Mutations at the Interface of a Minibinder for Rpl7ae

The target is Rpl7ae from Enterocytozoonidae, in a sequence that may be only one domain of the protein.

Target sequence: MEQREILSEKKSAVLFKLIGEYHNSKNIKKGINETIKAIKDGSALCVVLANDSVPMCLTDSITLLCEQQGTSYVYVQSKDSLGKACKLPLDTISVAIVEKKNEDNTRLNKDFSEFL

Starting minibinder, 86 residues: DPLFAIPEEYLEKLSDLQRFVVDFMVKVLNEEEDEELARIAYNMLLTAIKQGSSAEDLFTFVEQFMLNSDDPDYKEFLREYRRRAQ

A model of the two together, with the target as the first chain:
Amino acid sequence: MEQREILSEKKSAVLFKLIGEYHNSKNIKKGINETIKAIKDGSALCVVLANDSVPMCLTDSITLLCEQQGTSYVYVQSKDSLGKACKLPLDTISVAIVEKKNEDNTRLNKDFSEFL
Amino acid sequence: DPLFAIPEEYLEKLSDLQRFVVDFMVKVLNEEEDEELARIAYNMLLTAIKQGSSAEDLFTFVEQFMLNSDDPDYKEFLREYRRRAQ
């Protein structure tokens, strides 16, 4: 059983602010369905997962796909907080930060590189 | 013939409420046009069943897969699940 490394509360707060900005610029995909699609099509820069997701196999399956595709992923503690960051009225266990096709992604890549 | 089915050996072990949730999710997966997505989600569902996930945990999987879907079959599923889970 692989152990999860969860972002600190401080780093999580920074990430949630970035997610809000990326929601506004349409650089996120929300939920399991859209996350899997973004990993498969190569547009996902990073996948954000909630550690309090049950069953745990949901996020474990997504991380396996990430590892197979070479996609970065991070865990935050709470699906409630992640849902709020994404401007959704429900808990959300996965979000993909995505590049837009045929657009300048320089700011997005710089911001995320500095966050890591 | 449906593309995705849960083996009978696992279905036999499910409670009525677990079976209700699983049957809905299997229907969703067999209707999904993106076969690769459906196959990944099917493997996630099967793993959750093999691990003994509760009806509530299986329901959470459906919610996270469907998210804010306006599908009337999903809305009916939500109403019926809540009634049965009381």

Every structure and every binding effect described here was computed from structure-based predictions; none was measured.

The first mutant carried F61H, in helix 4 of the binder, and it underperformed in silico against the reference, meaning the best design so far, here the starting one. In the reference, the binder's F61 lay against I32 and L58 of the target, two nonpolar residues. H61 kept the contact with L58 but lost the one with I32, and nearby the binder's L67 no longer touched the target's L90. A likely reason is that histidine, smaller and more polar than phenylalanine, suits such greasy surroundings less well. The reference stayed as it was.

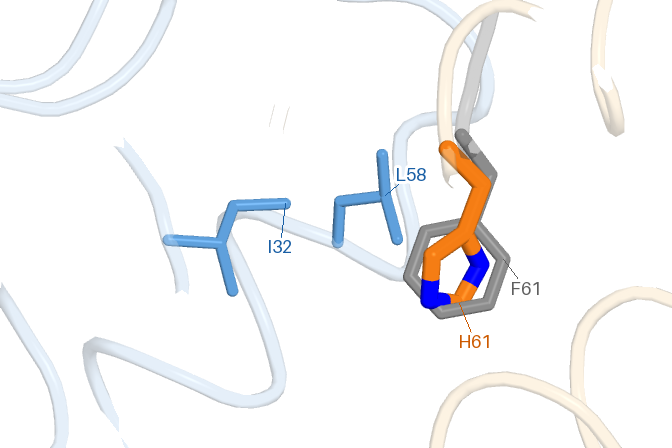
Close-up of F61H, with the old side chain in gray, the new one in orange and the target's I32 and L58 in blue. Here and below, any dashes link polar atoms that lie close in one sampled model; some don't hold up in repeat predictions, and the text doesn't count them.

M44S changed a residue in the middle of helix 3, and the mutant was less likely to bind than the reference, by the model. M44 had reached three target residues, I32, L58 and S61. The much shorter S44 still touched L58 and formed a hydrogen bond to S61, but contact with I32 disappeared, and the binder's F61 lost its own contact with I32 as well. The new hydrogen bond apparently did not make up for the lost nonpolar contact, perhaps because serine is too small and polar to replace methionine here. The starting design remained the reference.

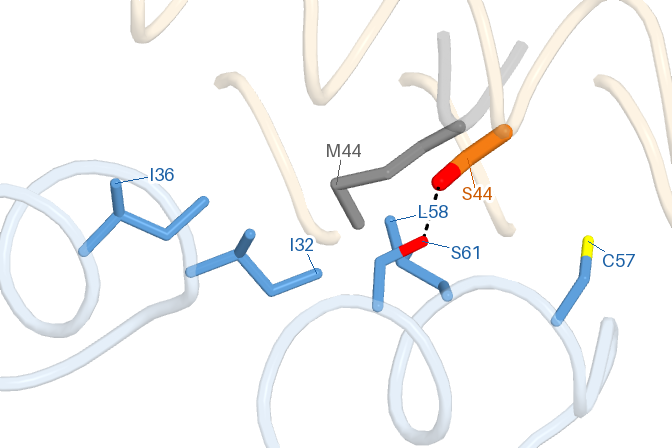
Close-up of M44S, with the target's I32, I36, C57, L58 and S61 drawn.

The next mutation, Q64N, shortened a helix 4 side chain by one carbon while keeping its amide group, and the calculation neither favored nor disfavored it: the mutant scored about level with the reference. Q64 had touched the target's I32 and I93, and its side chain had made hydrogen bonds to the backbone of D91 and I93. N64 kept all of these and added a contact with T92 and a hydrogen bond between its own backbone and that of I32. The binder's E63 also came into contact with the target's L90. The preserved amide may explain why so little changed. The mutation was not carried forward.

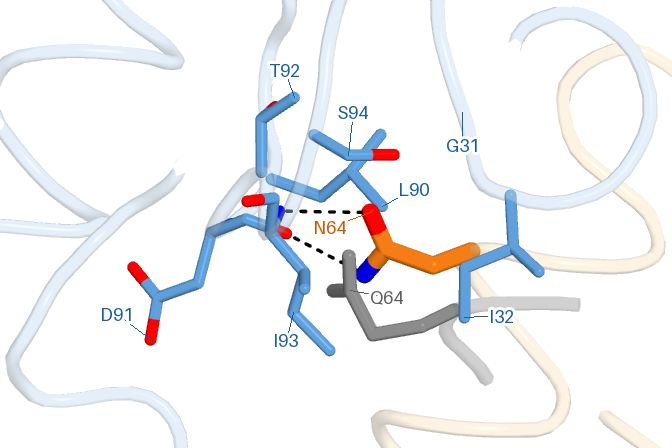
Close-up of Q64N, with the target's G31, I32, L90, D91, T92, I93 and S94 drawn.

D57E, at another helix 4 position, lengthened an acidic side chain by one carbon without changing its charge, and the mutant was predicted to bind more tightly than the reference. D57 had rested against the target's V54 and P55, and E57 touched the same two residues. The listed contacts therefore do not account for the gain. The extra carbon might cover these nonpolar residues a little better, but that is only an inference. The mutant became the new reference, so every mutant from here on carried E57.

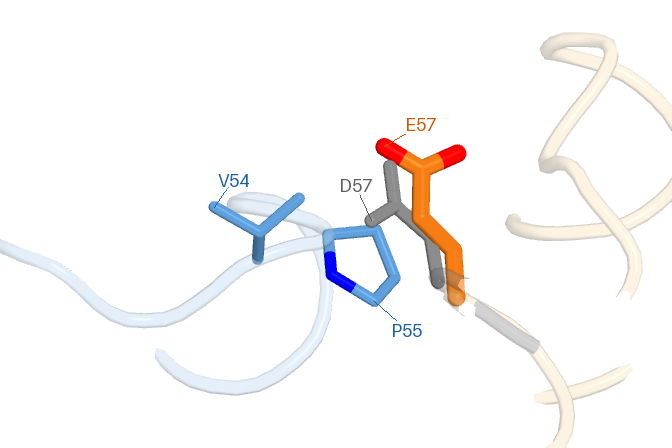
Close-up of D57E, with the target's V54 and P55 drawn.

F61H was then tried again, this time alongside E57, and the calculation strongly disfavored it relative to the new reference. The local change was the one seen before: F61 had touched the target's I32 and L58, while H61 touched only L58. The drop was larger than on the starting design, though no other contact was lost this time, so the contacts do not explain the difference in size. The direction was the same both times, which fits the idea that a polar ring is a poor substitute for phenylalanine here. The reference kept F61.

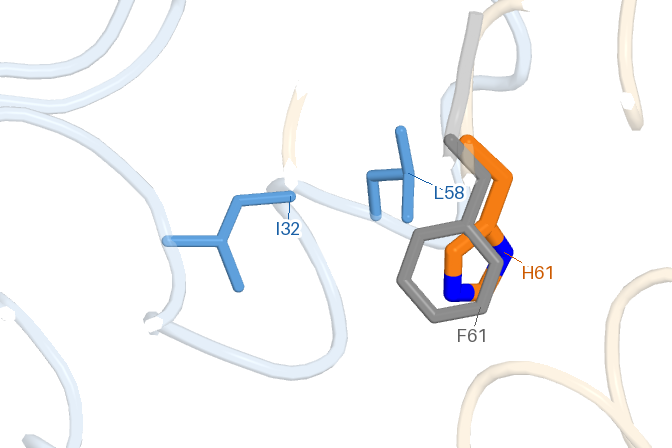
Close-up of F61H in the design carrying E57, with the target's I32 and L58 drawn.

E31G replaced a charged residue in helix 2 with the smallest one, and the mutant was predicted to bind about as tightly as the reference. Neither E31 nor G31 of the binder had a lasting contact with the target. The only difference noted was at a distance, where the binder's Q64 gained a contact with the target's T92. A side chain that does not meet the target has little to lose at the interface, which probably explains the quiet result. The mutation was set aside.

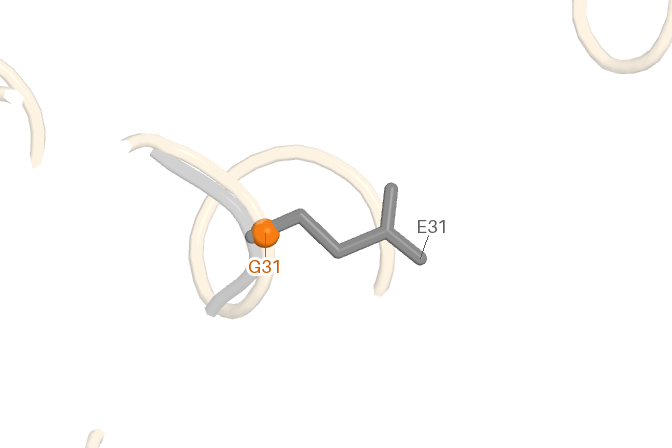
Close-up of E31G, where no target residue is near enough to be drawn.

With L67N, in the loop after helix 4, the mutant was far less likely to bind than the reference, by the model. L67 had been in contact with the target's K30, L88 and L90. N67 gave up all of that packing and instead made a hydrogen bond, through its side chain, to the backbone of K30. A polar amide is a poor match for the two leucines, and the single hydrogen bond seemingly did not compensate. The reference retained L67.

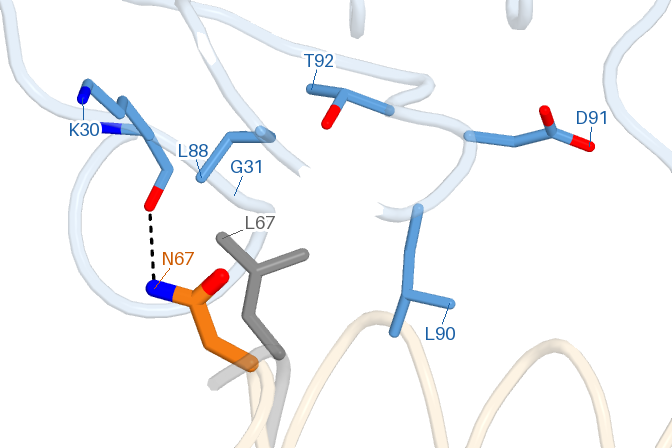
Close-up of L67N, with the target's K30, G31, L88, L90, D91 and T92 drawn.

E32L put a nonpolar side chain in place of an acidic one in the loop before helix 3, and its predicted binding was practically that of the reference. E32 had made only a fleeting contact with the target's N33, and L32 made no lasting contact at all. Since so little was at stake in either version, a small effect is unsurprising. E32 stayed in the reference.

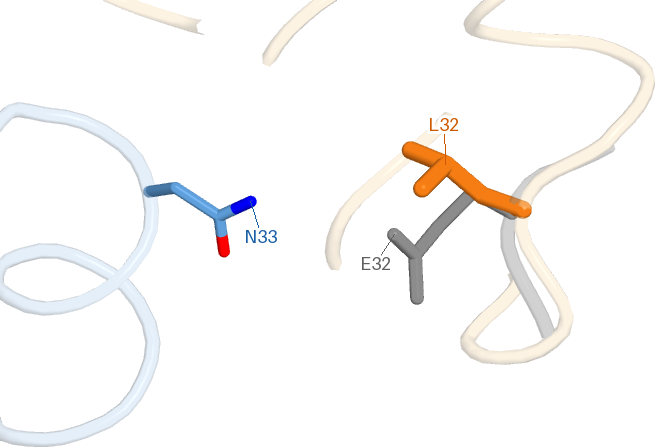
Close-up of E32L, with the target's N33 drawn.

L67D returned to the loop after helix 4, this time with an acidic residue, and it was predicted to bind much more weakly than the reference. The contacts of L67 with the target's K30, L88 and L90 shrank to a brief touch on K30. Elsewhere the binder's M44 gained a contact with I36, and the backbone of its F65 a hydrogen bond to N33, but the side chain of Q64 lost its hydrogen bond to the backbone of D91. Opposite charges on D67 and K30 might have been expected to help, yet the loss of nonpolar contact probably mattered more. The reference did not change.

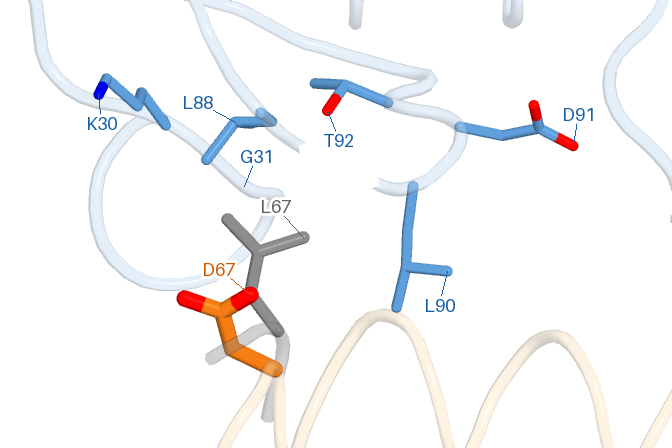
Close-up of L67D, with the target's K30, G31, L88, L90, D91 and T92 drawn.

L67S placed a small polar residue at the same position, and the mutant underperformed the reference in silico by a wide margin. S67 had no lasting contact with the target, so everything L67 had offered to K30, L88 and L90 was gone. Serine is probably too short and too polar to take leucine's place. Once more, L67 was kept.

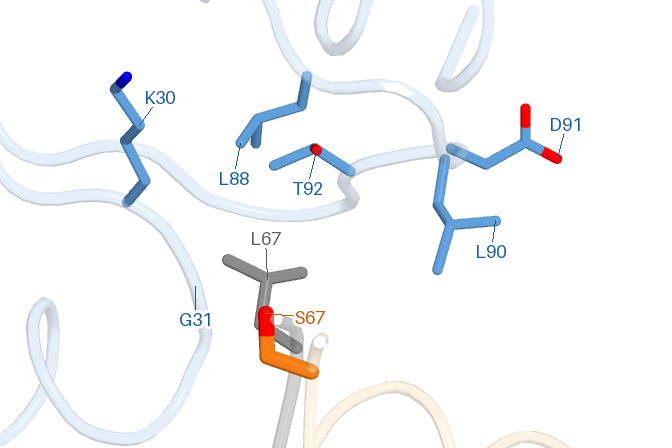
Close-up of L67S, with the target's K30, G31, L88, L90, D91 and T92 drawn.

F65E exchanged an aromatic residue in helix 4 for an acidic one, and the calculation disfavored it against the reference. F65 had lain against the target's N33; E65 formed a hydrogen bond to N33 instead. Around it, the binder's A48 gained contact with the target's P55, while its I40 lost contact with K40. Losing the large nonpolar ring may have cost more than the hydrogen bond returned, though the contacts alone do not settle this. The reference kept F65.

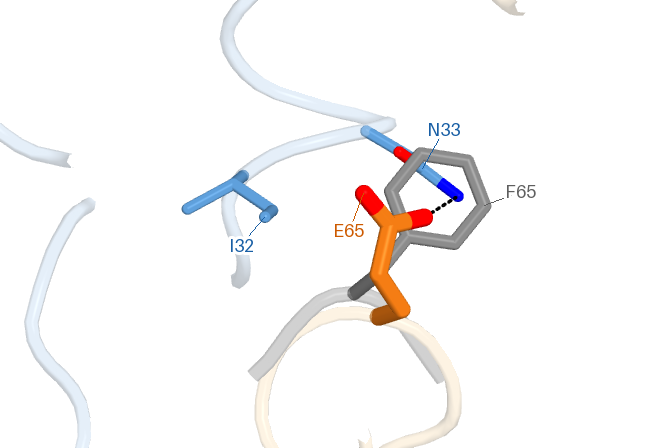
Close-up of F65E, with the target's I32 and N33 drawn.

F65K tested a basic residue at that same position, and this mutant came out about even with the reference in predicted binding. K65 touched the target's I32 and N33 and made hydrogen bonds to N33 through both its side chain and its backbone. Against that, three contacts elsewhere were lost: the binder's L37 with K37, I40 with K40, and E57 with P55. These gains and losses may roughly cancel. The result also shows that an aromatic ring is not strictly required at this position, by the model. The mutation was not adopted.

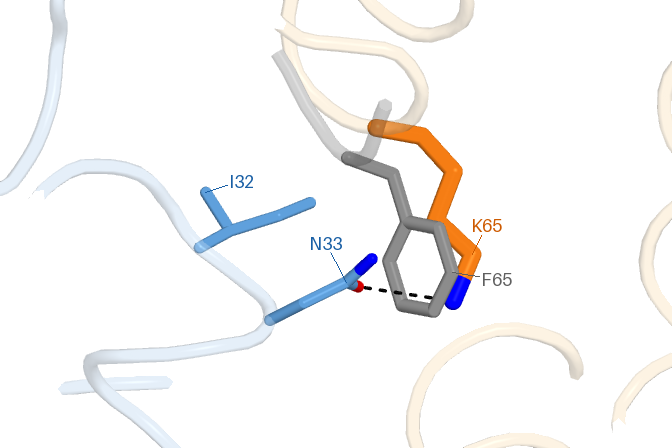
Close-up of F65K, with the target's I32 and N33 drawn.

A48K swapped a small helix 3 residue for a long, charged one, and the mutant was far less likely to bind than the reference, by the model. A48 had only grazed the target's P55 and C57. K48 rested against L58, and the neighboring T47 of the binder lost its contact with C57. The likeliest reason is size and charge together, since a lysine is hard to accommodate beside nonpolar residues where an alanine had been. The reference held on to A48.

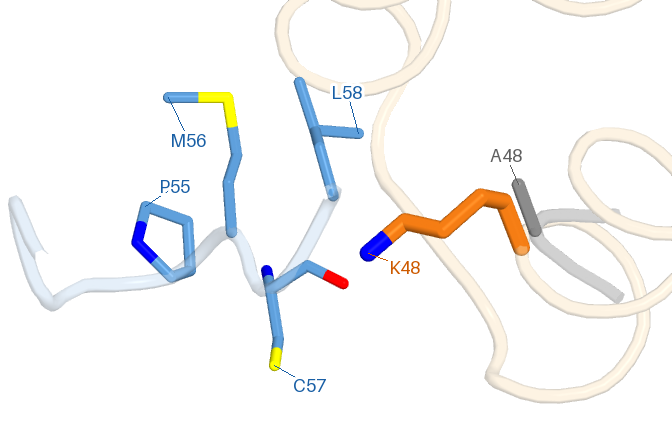
Close-up of A48K, with the target's P55, M56, C57 and L58 drawn.

Y42F removed a single hydroxyl group from helix 3, and the model saw no real difference in binding between the mutant and the reference. Neither Y42 nor F42 had a lasting contact with the target, and no other contact changed. So small an edit away from the interface would be expected to matter little. Y42 remained.

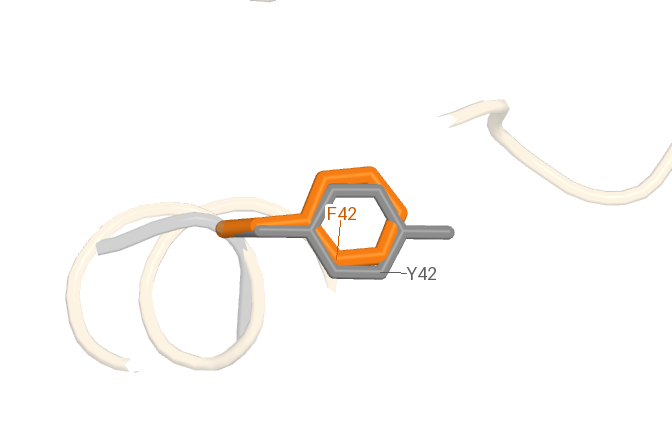
Close-up of Y42F, where no target residue is near enough to be drawn.

F61V brought a smaller, nonpolar side chain to the position where histidine had been tried, and the mutant matched the reference closely in predicted binding. F61 had touched the target's I32 and L58; V61 touched P55 and L58. The binder's L37 and I40 also lost their contacts with K37 and K40. Unlike histidine, valine is nonpolar, which may be why the loss of the ring was tolerated. F61 was nevertheless retained in the reference.

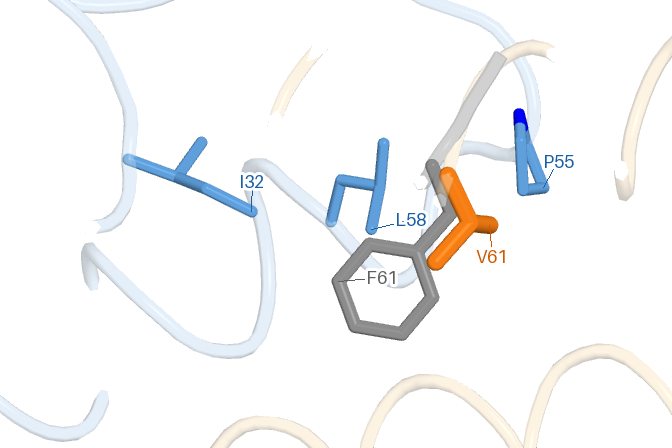
Close-up of F61V, with the target's I32, P55 and L58 drawn.

Q64S cut the helix 4 amide side chain down to a small hydroxyl, and the calculation disfavored it heavily relative to the reference. S64 still touched the target's I32 and I93, and its backbone was hydrogen-bonded to that of I32. What vanished were the side-chain hydrogen bonds that Q64 had made to the backbone of D91 and I93. The binder's L67 gained a contact with G31. Serine is probably too short to make the hydrogen bonds that both glutamine and asparagine could. Q64 stayed.

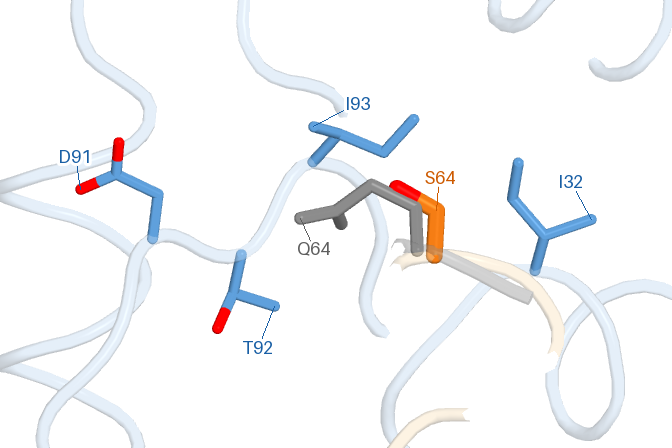
Close-up of Q64S, with the target's I32, D91, T92 and I93 drawn.

E32Y introduced a large aromatic residue in the loop before helix 3, and the mutant was predicted to bind more weakly than the reference. Where E32 had barely met the target's N33, Y32 formed a hydrogen bond to it, and the backbone of the binder's F65 gained another to the same residue. On contacts alone this looks like an improvement, so they do not explain the result. The reference kept E32.

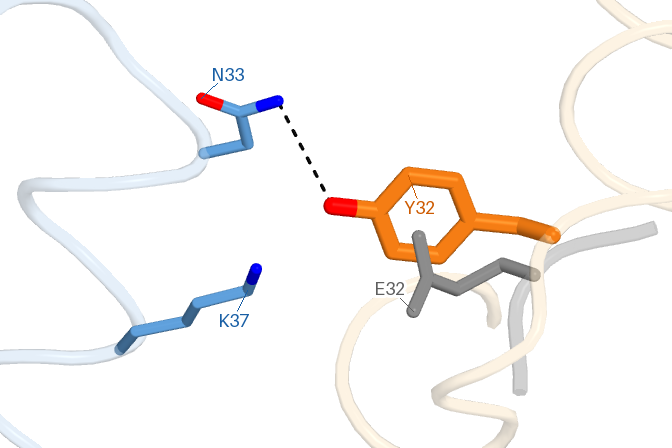
Close-up of E32Y, with the target's N33 and K37 drawn.

L37V trimmed a nonpolar side chain in helix 3 by one carbon, and the mutant outperformed the reference in silico. L37 had touched the target's N33, I36 and K37; V37 gave up N33 but kept the other two. Elsewhere, the binder's E32 formed a salt bridge with K37, and its Q64 gained a contact with T92. The smaller side chain may have left room for these new contacts, though that is an inference. The mutation was carried forward.

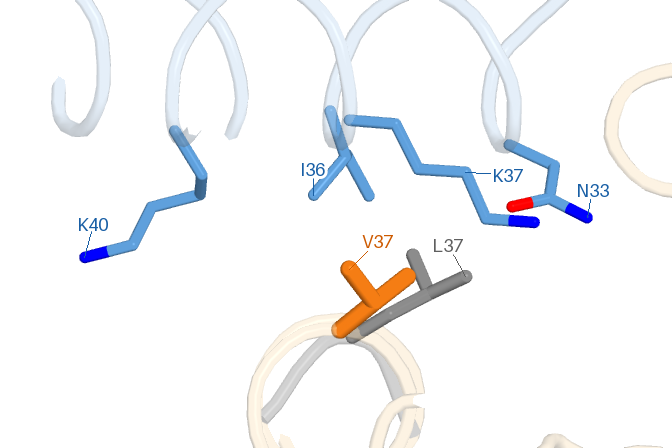
Close-up of L37V, with the target's N33, I36, K37 and K40 drawn.

This mutant, which combines D57E and L37V, was the best design overall, and it was predicted to bind far more tightly than the starting one.

Best design: DPLFAIPEEYLEKLSDLQRFVVDFMVKVLNEEEDEEVARIAYNMLLTAIKQGSSAEELFTFVEQFMLNSDDPDYKEFLREYRRRAQ

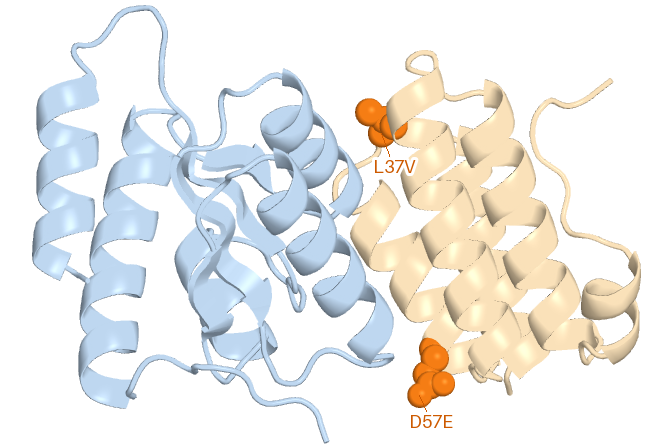
The whole complex of the best design, with the target in pale blue, the binder in pale orange and the side chains that differ from the start as orange spheres.

Taken together, the predictions favor a binder that meets this target with nonpolar side chains at a few key positions. Position 67 is the clearest case: leucine, set against K30, L88 and L90 of the target, was strongly preferred to asparagine, aspartate and serine. Position 61, facing I32 and L58, needs a nonpolar side chain; phenylalanine and valine did about equally well, while histidine lost both times. At position 44, methionine was preferred to serine, the only alternative tried. Position 64 calls for an amide long enough to hydrogen-bond to the backbone of D91 and I93, which glutamine and asparagine provided and serine did not. Position 48 is best kept small, at least in preference to lysine.

Two modest changes of size helped: glutamate over aspartate at position 57, near V54 and P55, and valine over leucine at position 37, near I36 and K37. The reasons remain uncertain, especially for position 57. Position 65 accepted lysine as well as phenylalanine but not glutamate, and position 32 accepted leucine but not tyrosine. The target's lysines offer partners for acidic residues, and in the best design the binder's E32 and E36 form salt bridges with K37 and K40, although E36 was never varied. Positions 31 and 42, away from the target, mattered little in the one change tried at each. Above all, the predictions advise against putting polar residues where the binder meets the target's leucines and isoleucines, and against counting on one new hydrogen bond to repay lost nonpolar contact.